# Substitutions in a nanobody designed against a RAMA domain-containing protein

The target was a RAMA domain-containing protein from Sphingobacteriaceae.

Target sequence: MKYIEEPDITLEMLINVGLIDVGTILYASSDNAVTAILNVDGSITLTLNGLTKKYPYPSGAARAIRGVSISGWVFWRVKENNQFIELLKIKKRYLDL

Starting nanobody, numbered sequentially along the chain: AVQLQASGGGFVQPGGSLRLSCAASGFTSSSGRMNWFRQAPGKEREFVSEIGLFSGSEYYADSVKGRFTISRDNSKNTVYLQMNSLRAEDTATYYCAKEQLDKATRRVVKYWGQGTQVTVSS

Predicted complex (target, then binder):
């Protein structure tokens, strides 16, 4: 084996190493009042217009809000140290391990 | 035993500069992230800045962007915080921390150092 390209990093992988916790509230970049809950398997539970649905990955949940394809890593934020940070920042922390 | 030694604090007038250092020793890994936090009397500890030790990725609290610069010297296991244009509101005890993967548990653990006092007063 010569080279392995960077693998797809999932929210479950981040949970497993403790970079983000199960039950963390995810905030939509378009509107901080729109939130979702991070599940143990890395899926996201989102309630829109009174309907609750589980999405396998953050981009699917983002598309449900925006109606177009968008990066879930950039779209969803967590509140950390009184600031909103993109999930992408937490993904980048995984790369420094 | 792991240690994080923060130094470089002192008294400075508004508009002045200080450079903090945080030297890491006893860690089995040179990777992970190092952070600066600060705490003023009667306030909760707040994030200031962080740097990824492999990637070099820098992040700053909004209150310090443009004034503070984090940097690293991996050969010395040391990070620095260059603080320019200091304000009275920057007065606090500054703490450094290191996050790294604990090989036994396979979980990220955060280690804290002793603080260094920064006082900005006219």
């Amino acid at each position: 084996m010569k080279y392995i390209e960077e693998p797809d990093i999932t929210l479950e992988m981040l949970i497993n190493v403790g970079l983000i916790d199960v039950g963390t509230i995810l905030y939509a970049s378009s509107d901080n009042a729109v939130t979702a809950i991070l599940n143990v398997d890395g899926s996201i539970t989102l309630t829109l217009n009174g309907l609750t649905k589980k999405y396998p990955y953050p981009s699917g949940a983002a598309r449900a809000i925006r109606g177009v394809s968008i990066s879930g890593w950039v779209f969803w934020r967590v509140k950390e140290n009184n600031q909103f940070i993109e999930l992408l920042k937490i993904k980048k922390r995984y790369l420094d391990l | 035993a792991v240690q994080l030694q923060a130094s470089g604090g002192g008294f400075v007038q508004p508009g002045g500069s200080l450079r903090l250092s945080c030297a890491a020793s006893g860690f089995t890994s040179s990777s992970g992230r190092m952070n600066w936090f600060r705490q003023a009397p009667g306030k909760e500890r707040e994030f200031v800045s962080e740097i990824g030790l492999f990637s070099g990725s820098e992040y700053y609290a909004d209150s310090v962007k443009g004034r503070f610069t984090i940097s690293r010297d991996n050969s010395k296991n040391t990070v620095y915080l260059q603080m320019n244009s200091l304000r009275a509101e920057d007065t606090a005890t500054y703490y450094c921390a290191k996050e790294q993967l604990d090989k036994a548990t396979r979980r990220v653990v955060k280690y804290w150092g002793q603080g260094t006092q920064v006082t900005v007063s006219s």

All structures and binding outcomes were predicted by computation, not measured.

## R33E

The R33E mutant was predicted to bind far more weakly than its parent, the starting nanobody. Arg33 in CDR1 had rested against target Arg93, bringing like charges together. Glutamate offered a complementary charge, yet the mutant could not be placed reliably on the target, and the contacts did not explain the loss.

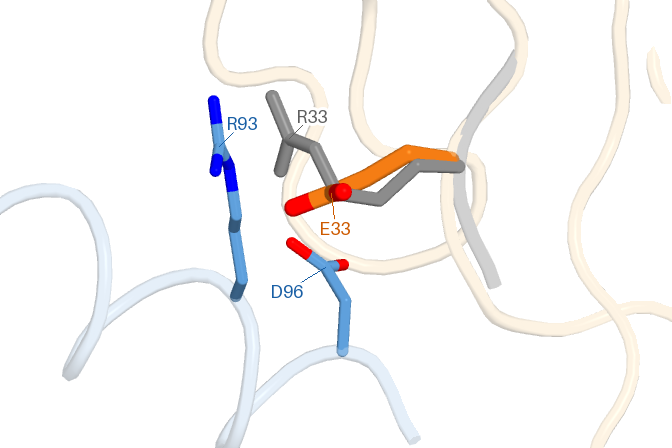
R33E laid onto the parent's pose, with the old side chain in gray, the new one in orange, and target Arg93 and Asp96 in blue. Only one of the repeated predictions is pictured each time, with dashes for its possible hydrogen bonds; the text goes by what most predictions agree on, which may be fewer bonds.

## S55R

In CDR2, S55R was predicted to be very harmful. Binder Ser55 had hydrogen-bonded to target Asp96 through both backbone and side chain, whereas the mutant gave no trustworthy complex. Although arginine can pair with aspartate, it was probably too long to reproduce the close approach of the serine hydroxyl.

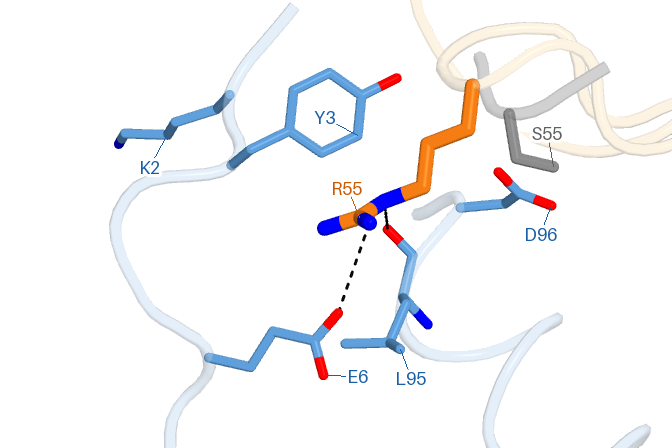
S55R, shown with target residues including Glu6, Leu95 and Asp96.

## L53N and R107Q

Together, L53N and R107Q greatly weakened predicted binding. In the parent, Leu53 in CDR2 only grazed target Asp96, while Arg107 in CDR3 hydrogen-bonded to the backbone of target Ile15 and Asn16 and lay against Val17. The shorter glutamine may not have reached that backbone, but the mutant's position was uncertain and the effects of the two substitutions could not be separated.

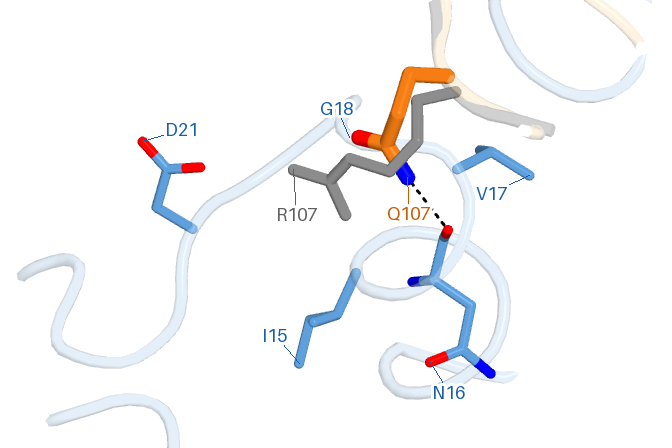
R107Q, shown with target residues including Ile15, Asn16 and Val17.

## Y59F and L101P

The mutant carrying Y59F and L101P was predicted to bind much more weakly. Tyr59 in CDR2 had packed against target Ile85 and Lys89, and Leu101 in CDR3 against target Val17 and Leu97. Phenylalanine lacks the tyrosine hydroxyl, and proline restricts the backbone while offering less nonpolar surface than leucine. Either could have mattered, and no dependable model of the complex was obtained.

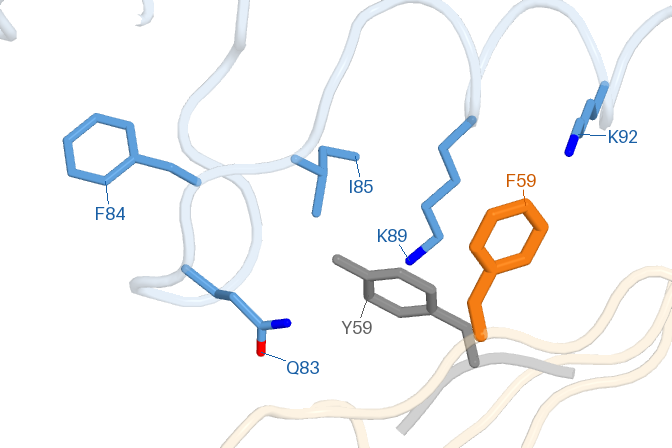
Y59F, shown with target residues including Gln83, Ile85 and Lys89.

## G52M

G52M was predicted to be severely harmful. Gly52 in CDR2 made only glancing contact with target Asp96, but it lay just ahead of binder Phe54 and Ser55, which hydrogen-bonded to that residue. The mutant had no well-defined binding mode. Methionine plausibly crowded this region or disturbed a loop conformation that depended on glycine.

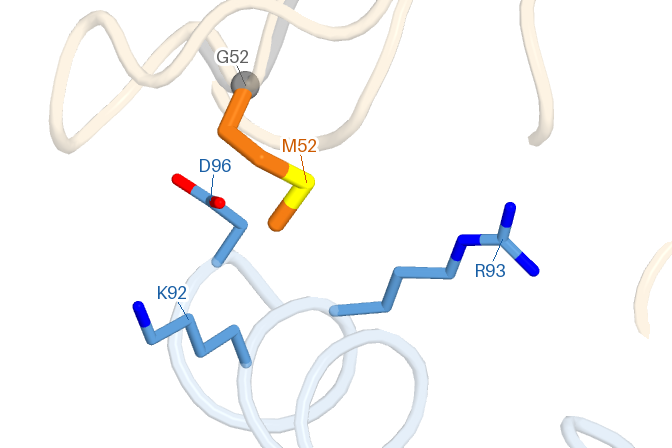
G52M laid onto the parent's pose, with target Lys92, Arg93 and Asp96.

## R107G

Predicted binding fell sharply with R107G. Glycine removed the CDR3 side chain that had reached the backbone of target Ile15 and Asn16 and covered Val17, and no reliable complex remained. This single substitution suggested that the arginine helped to anchor CDR3, although the added flexibility of glycine may also have contributed.

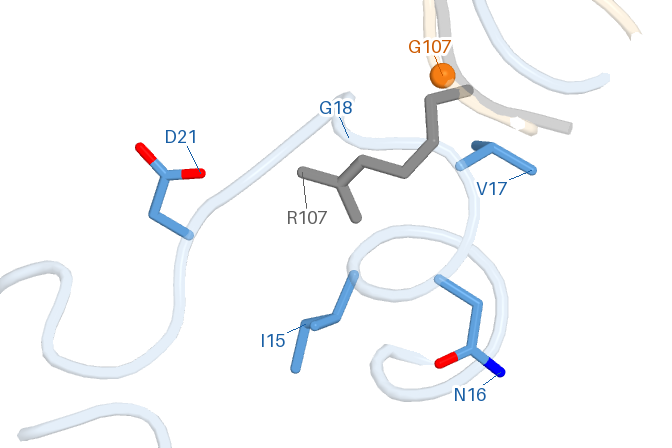
R107G, shown with target Ile15 to Gly18 and Asp21.

## S57D and E58T

The combination of S57D and E58T was predicted to be helpful, and this mutant became the parent. Neither CDR2 position had made a persistent contact with the target. Afterwards, binder Asp57 lightly touched target Lys92, while binder Thr58 still had no lasting partner. An acidic group may have suited the basic helix bearing target Lys89, Lys92 and Arg93, but so faint a contact explained little, and neither substitution was tested alone.

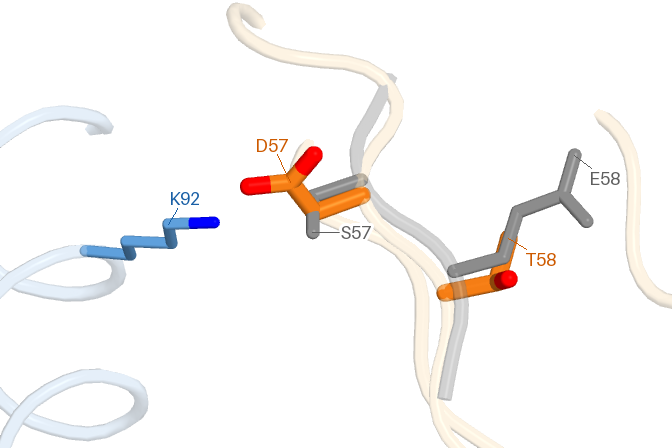
S57D and E58T, shown with target Lys92.

## G32K

Relative to the new parent, G32K was predicted to be highly harmful. Gly32 in CDR1 had formed a main-chain hydrogen bond with the backbone of target Asp96. Such a bond draws the chains close together and probably left little room for lysine, although the mutant was modelled too uncertainly to confirm a clash.

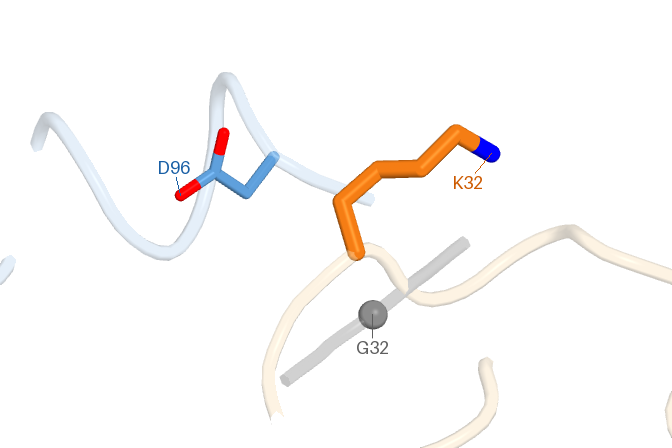
G32K, shown with target Asp96.

## R33Y

The R33Y mutant was predicted to bind more weakly. Tyrosine removed the like-charge pairing with target Arg93 and packed against both Arg93 and Asp96, while binder Ser31 and Leu53 gained hydrogen bonds to target Asp96. Elsewhere, binder Asp62 lost its backbone hydrogen bond to target Gln83, and binder Leu101 lost its packing against target Leu97. Accommodating the large ring may have cost more across the interface than it gained locally.

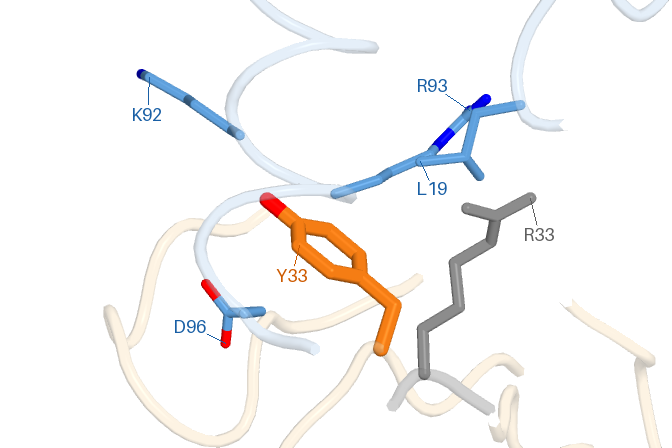
R33Y, shown with target Leu19, Lys92, Arg93 and Asp96.

## S31R

With S31R, the nanobody was predicted to bind more tightly, and the substitution was carried forward. Ser31 in CDR1 had only brushed target Asp96 and Leu97. Arginine packed against both and hydrogen-bonded to the backbone of target Leu95, Asp96 and Leu97, and binder Glu50 gained a salt bridge with target Lys89. A long, positively charged donor probably suited the carbonyl groups exposed at the end of the target helix.

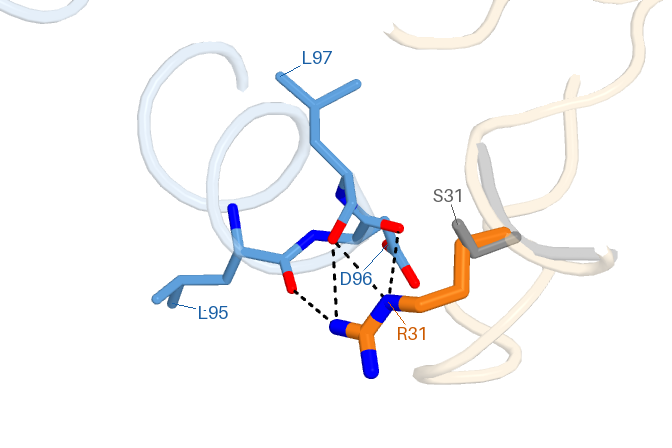
S31R, shown with target Leu95, Asp96 and Leu97.

## R33L

R33L was predicted to be helpful and was incorporated into the parent. Binder Leu33 packed against target Arg93 and Asp96 without the positive charge of the former arginine. Binder Glu50 gained packing against target Arg93, the backbone of binder Leu53 hydrogen-bonded to target Asp96, and binder Asp57 formed a salt bridge with target Lys89.

Because glutamate and tyrosine had both fared poorly here, albeit in earlier parents, relief of charge repulsion seemed an incomplete explanation. The position appeared to favor a nonpolar side chain of moderate size, able to lie along the aliphatic part of target Arg93.

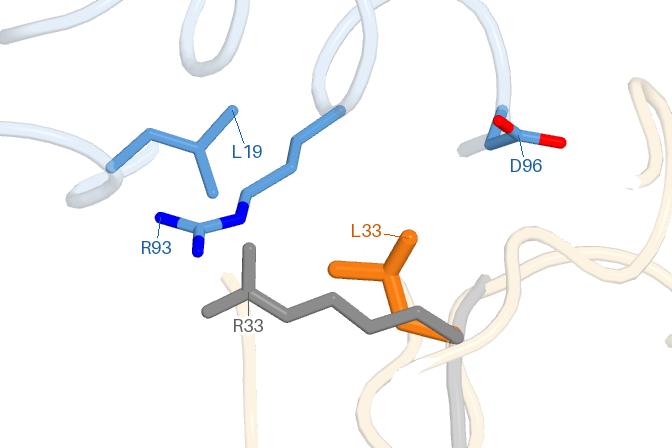
R33L, shown with target Leu19, Arg93 and Asp96.

## G32Y and F54N

Much weaker binding was predicted for G32Y combined with F54N. Binder Gly32 and Phe54 had both hydrogen-bonded to target Asp96 through their backbones, and the phenylalanine also lay against it. No credible arrangement emerged for the mutant. As with G32K, bulk at position 32 may have been responsible, but loss of the ring at position 54 could not be excluded.

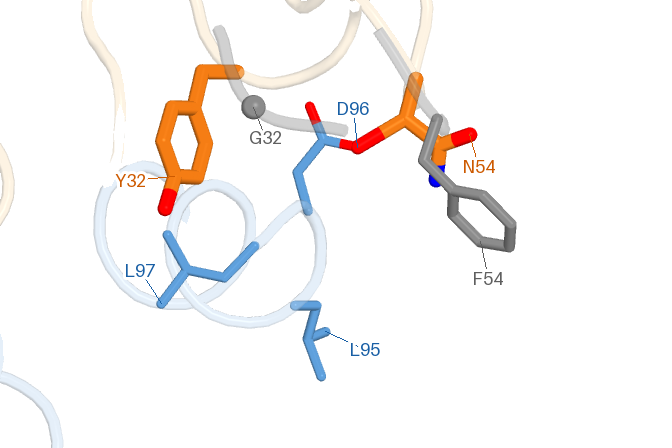
G32Y and F54N, shown with target Leu95, Asp96 and Leu97.

## R31M and S55N

The pair R31M and S55N was predicted to be very harmful. In this parent, binder Arg31 hydrogen-bonded to the backbone of target Leu95 and Leu97, and binder Ser55 to target Asp96. The methionine side chain cannot donate such bonds, and asparagine places its polar group farther out than serine does. The mutant's placement was unresolved, as was the share of the loss due to each substitution.

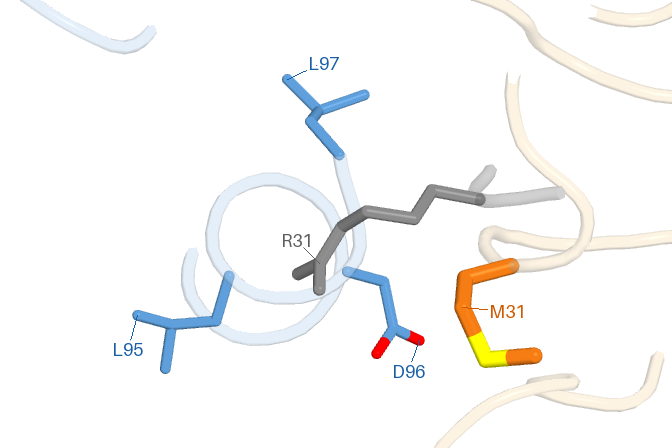
R31M, shown with target Leu95, Asp96 and Leu97.

## G52Y

The G52Y mutant was predicted to bind far more weakly. Where glycine had scarcely met target Asp96, tyrosine packed against target Lys92, Arg93 and Asp96 and hydrogen-bonded to the backbone of Lys89. However, binder Glu50 lost its salt bridge and packing with target Arg93 and came near the like-charged target Glu80. Binder Glu99 paired with that arginine instead, and binder Leu33 no longer packed against target Asp96. Taken with G52M, this suggested that a large side chain here disrupted neighboring interactions worth more than any it added.

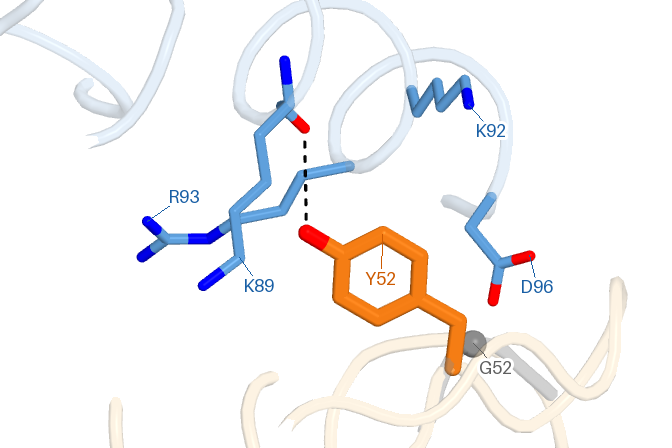
G52Y, shown with target Lys89, Lys92, Arg93 and Asp96.

## L101V and R107I

In CDR3, L101V together with R107I was predicted to be strongly harmful. Both parent residues had rested on target Val17, and binder Arg107 had hydrogen-bonded to the backbone of target Asn16. In the mutant, the nanobody shifted, so that its Val101 met target Leu19 and Leu97 and its Ile107 made no lasting contact.

Binder Glu99 gained salt bridges with target Lys89 and Arg93, but binder Arg31 lost its bond to target Leu95, and binder Phe47 its packing against target Asn81. The result was consistent with an anchoring role for Arg107, although the valine may have contributed.

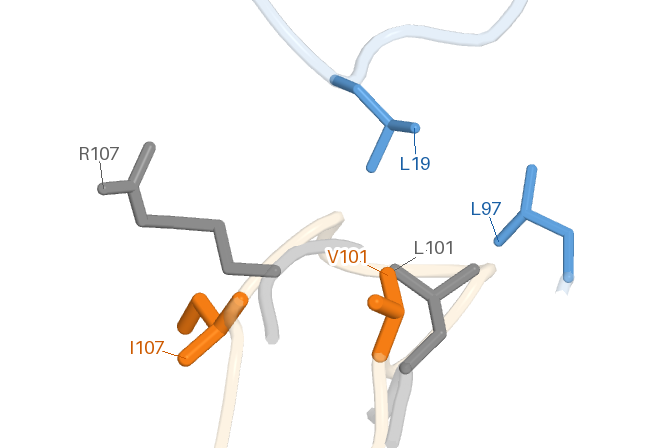
L101V and R107I, with the parent laid onto the mutant's pose beside target Leu19 and Leu97.

## R31Y

R31Y was predicted to be harmful. Binder Arg31 had hydrogen-bonded to the backbone of target Leu95 and Leu97 and packed against the latter, whereas tyrosine only skimmed target Asp96 and Leu97. The rigid ring apparently could not direct its hydroxyl to the backbone groups that the flexible arginine reached.

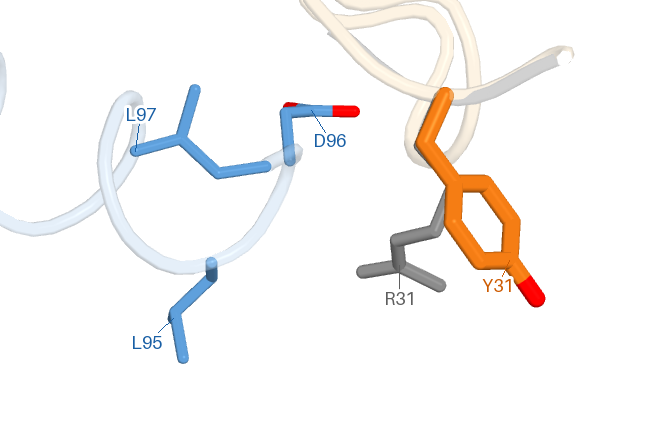
R31Y, shown with target Leu95, Asp96 and Leu97.

## R31I

The R31I mutant was predicted to bind more weakly than the parent. Isoleucine preserved the packing against target Leu97 but lacked the arginine's hydrogen bonds, and binder Phe54 lost its packing against target Asp96. Alongside the results for serine and tyrosine, this suggested that position 31 needed polar contacts with the target backbone as well as packing.

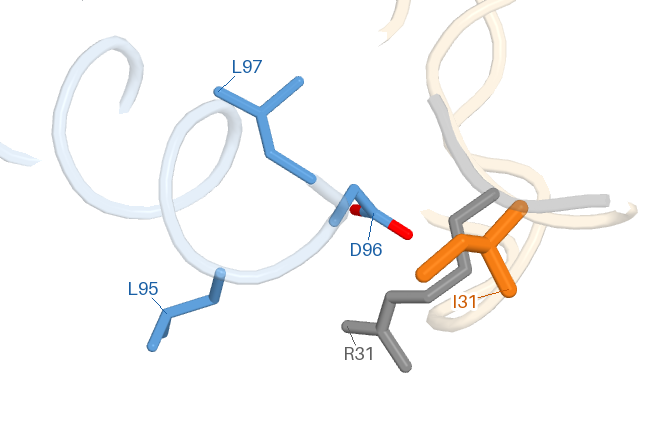
R31I, shown with target Leu95, Asp96 and Leu97.

## The design carrying S31R, R33L, S57D and E58T

The best design combined S31R, R33L, S57D and E58T. It was predicted to bind far more tightly than the starting nanobody, and its interface was modelled with confidence.

Final sequence: AVQLQASGGGFVQPGGSLRLSCAASGFTSSRGLMNWFRQAPGKEREFVSEIGLFSGDTYYADSVKGRFTISRDNSKNTVYLQMNSLRAEDTATYYCAKEQLDKATRRVVKYWGQGTQVTVSS

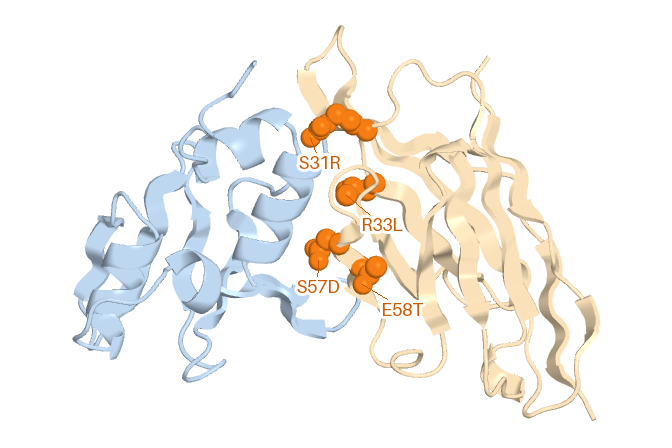
The final complex, with the target in pale blue, the binder in pale orange, and the side chains that differ from the start as orange spheres.

The predictions favored a binder that closely surrounded target Asp96, using the backbones of binder Gly32, Leu53, Phe54 and Ser55 and the small hydroxyl side chain of Ser55. Beside these, they favored arginine at binder position 31, to reach the backbone of target Leu95 and Leu97, and a medium-sized aliphatic residue at position 33, against target Arg93.

In the preferred model, acidic binder residues Glu50 and Asp57 paired with target Lys89, and Glu50 also with target Arg93. Binder Tyr59 lay against target Ile85 and Lys89 and joined framework residues Tyr60 and Asp62 in hydrogen-bonding to target Gln83, although none of these positions was tested alone. In CDR3, the predictions favored arginine at position 107 for the backbone of target Asn16, with nonpolar Leu101 and Val108 covering target Val17, Leu19 and Leu97.

The predictions disfavored large side chains in place of binder Gly32, Gly52 or Ser55, charged or aromatic residues at position 33, and every tested replacement of Arg31 or Arg107. They also argued against adding bulk for local contacts at the expense of established interactions elsewhere in the interface.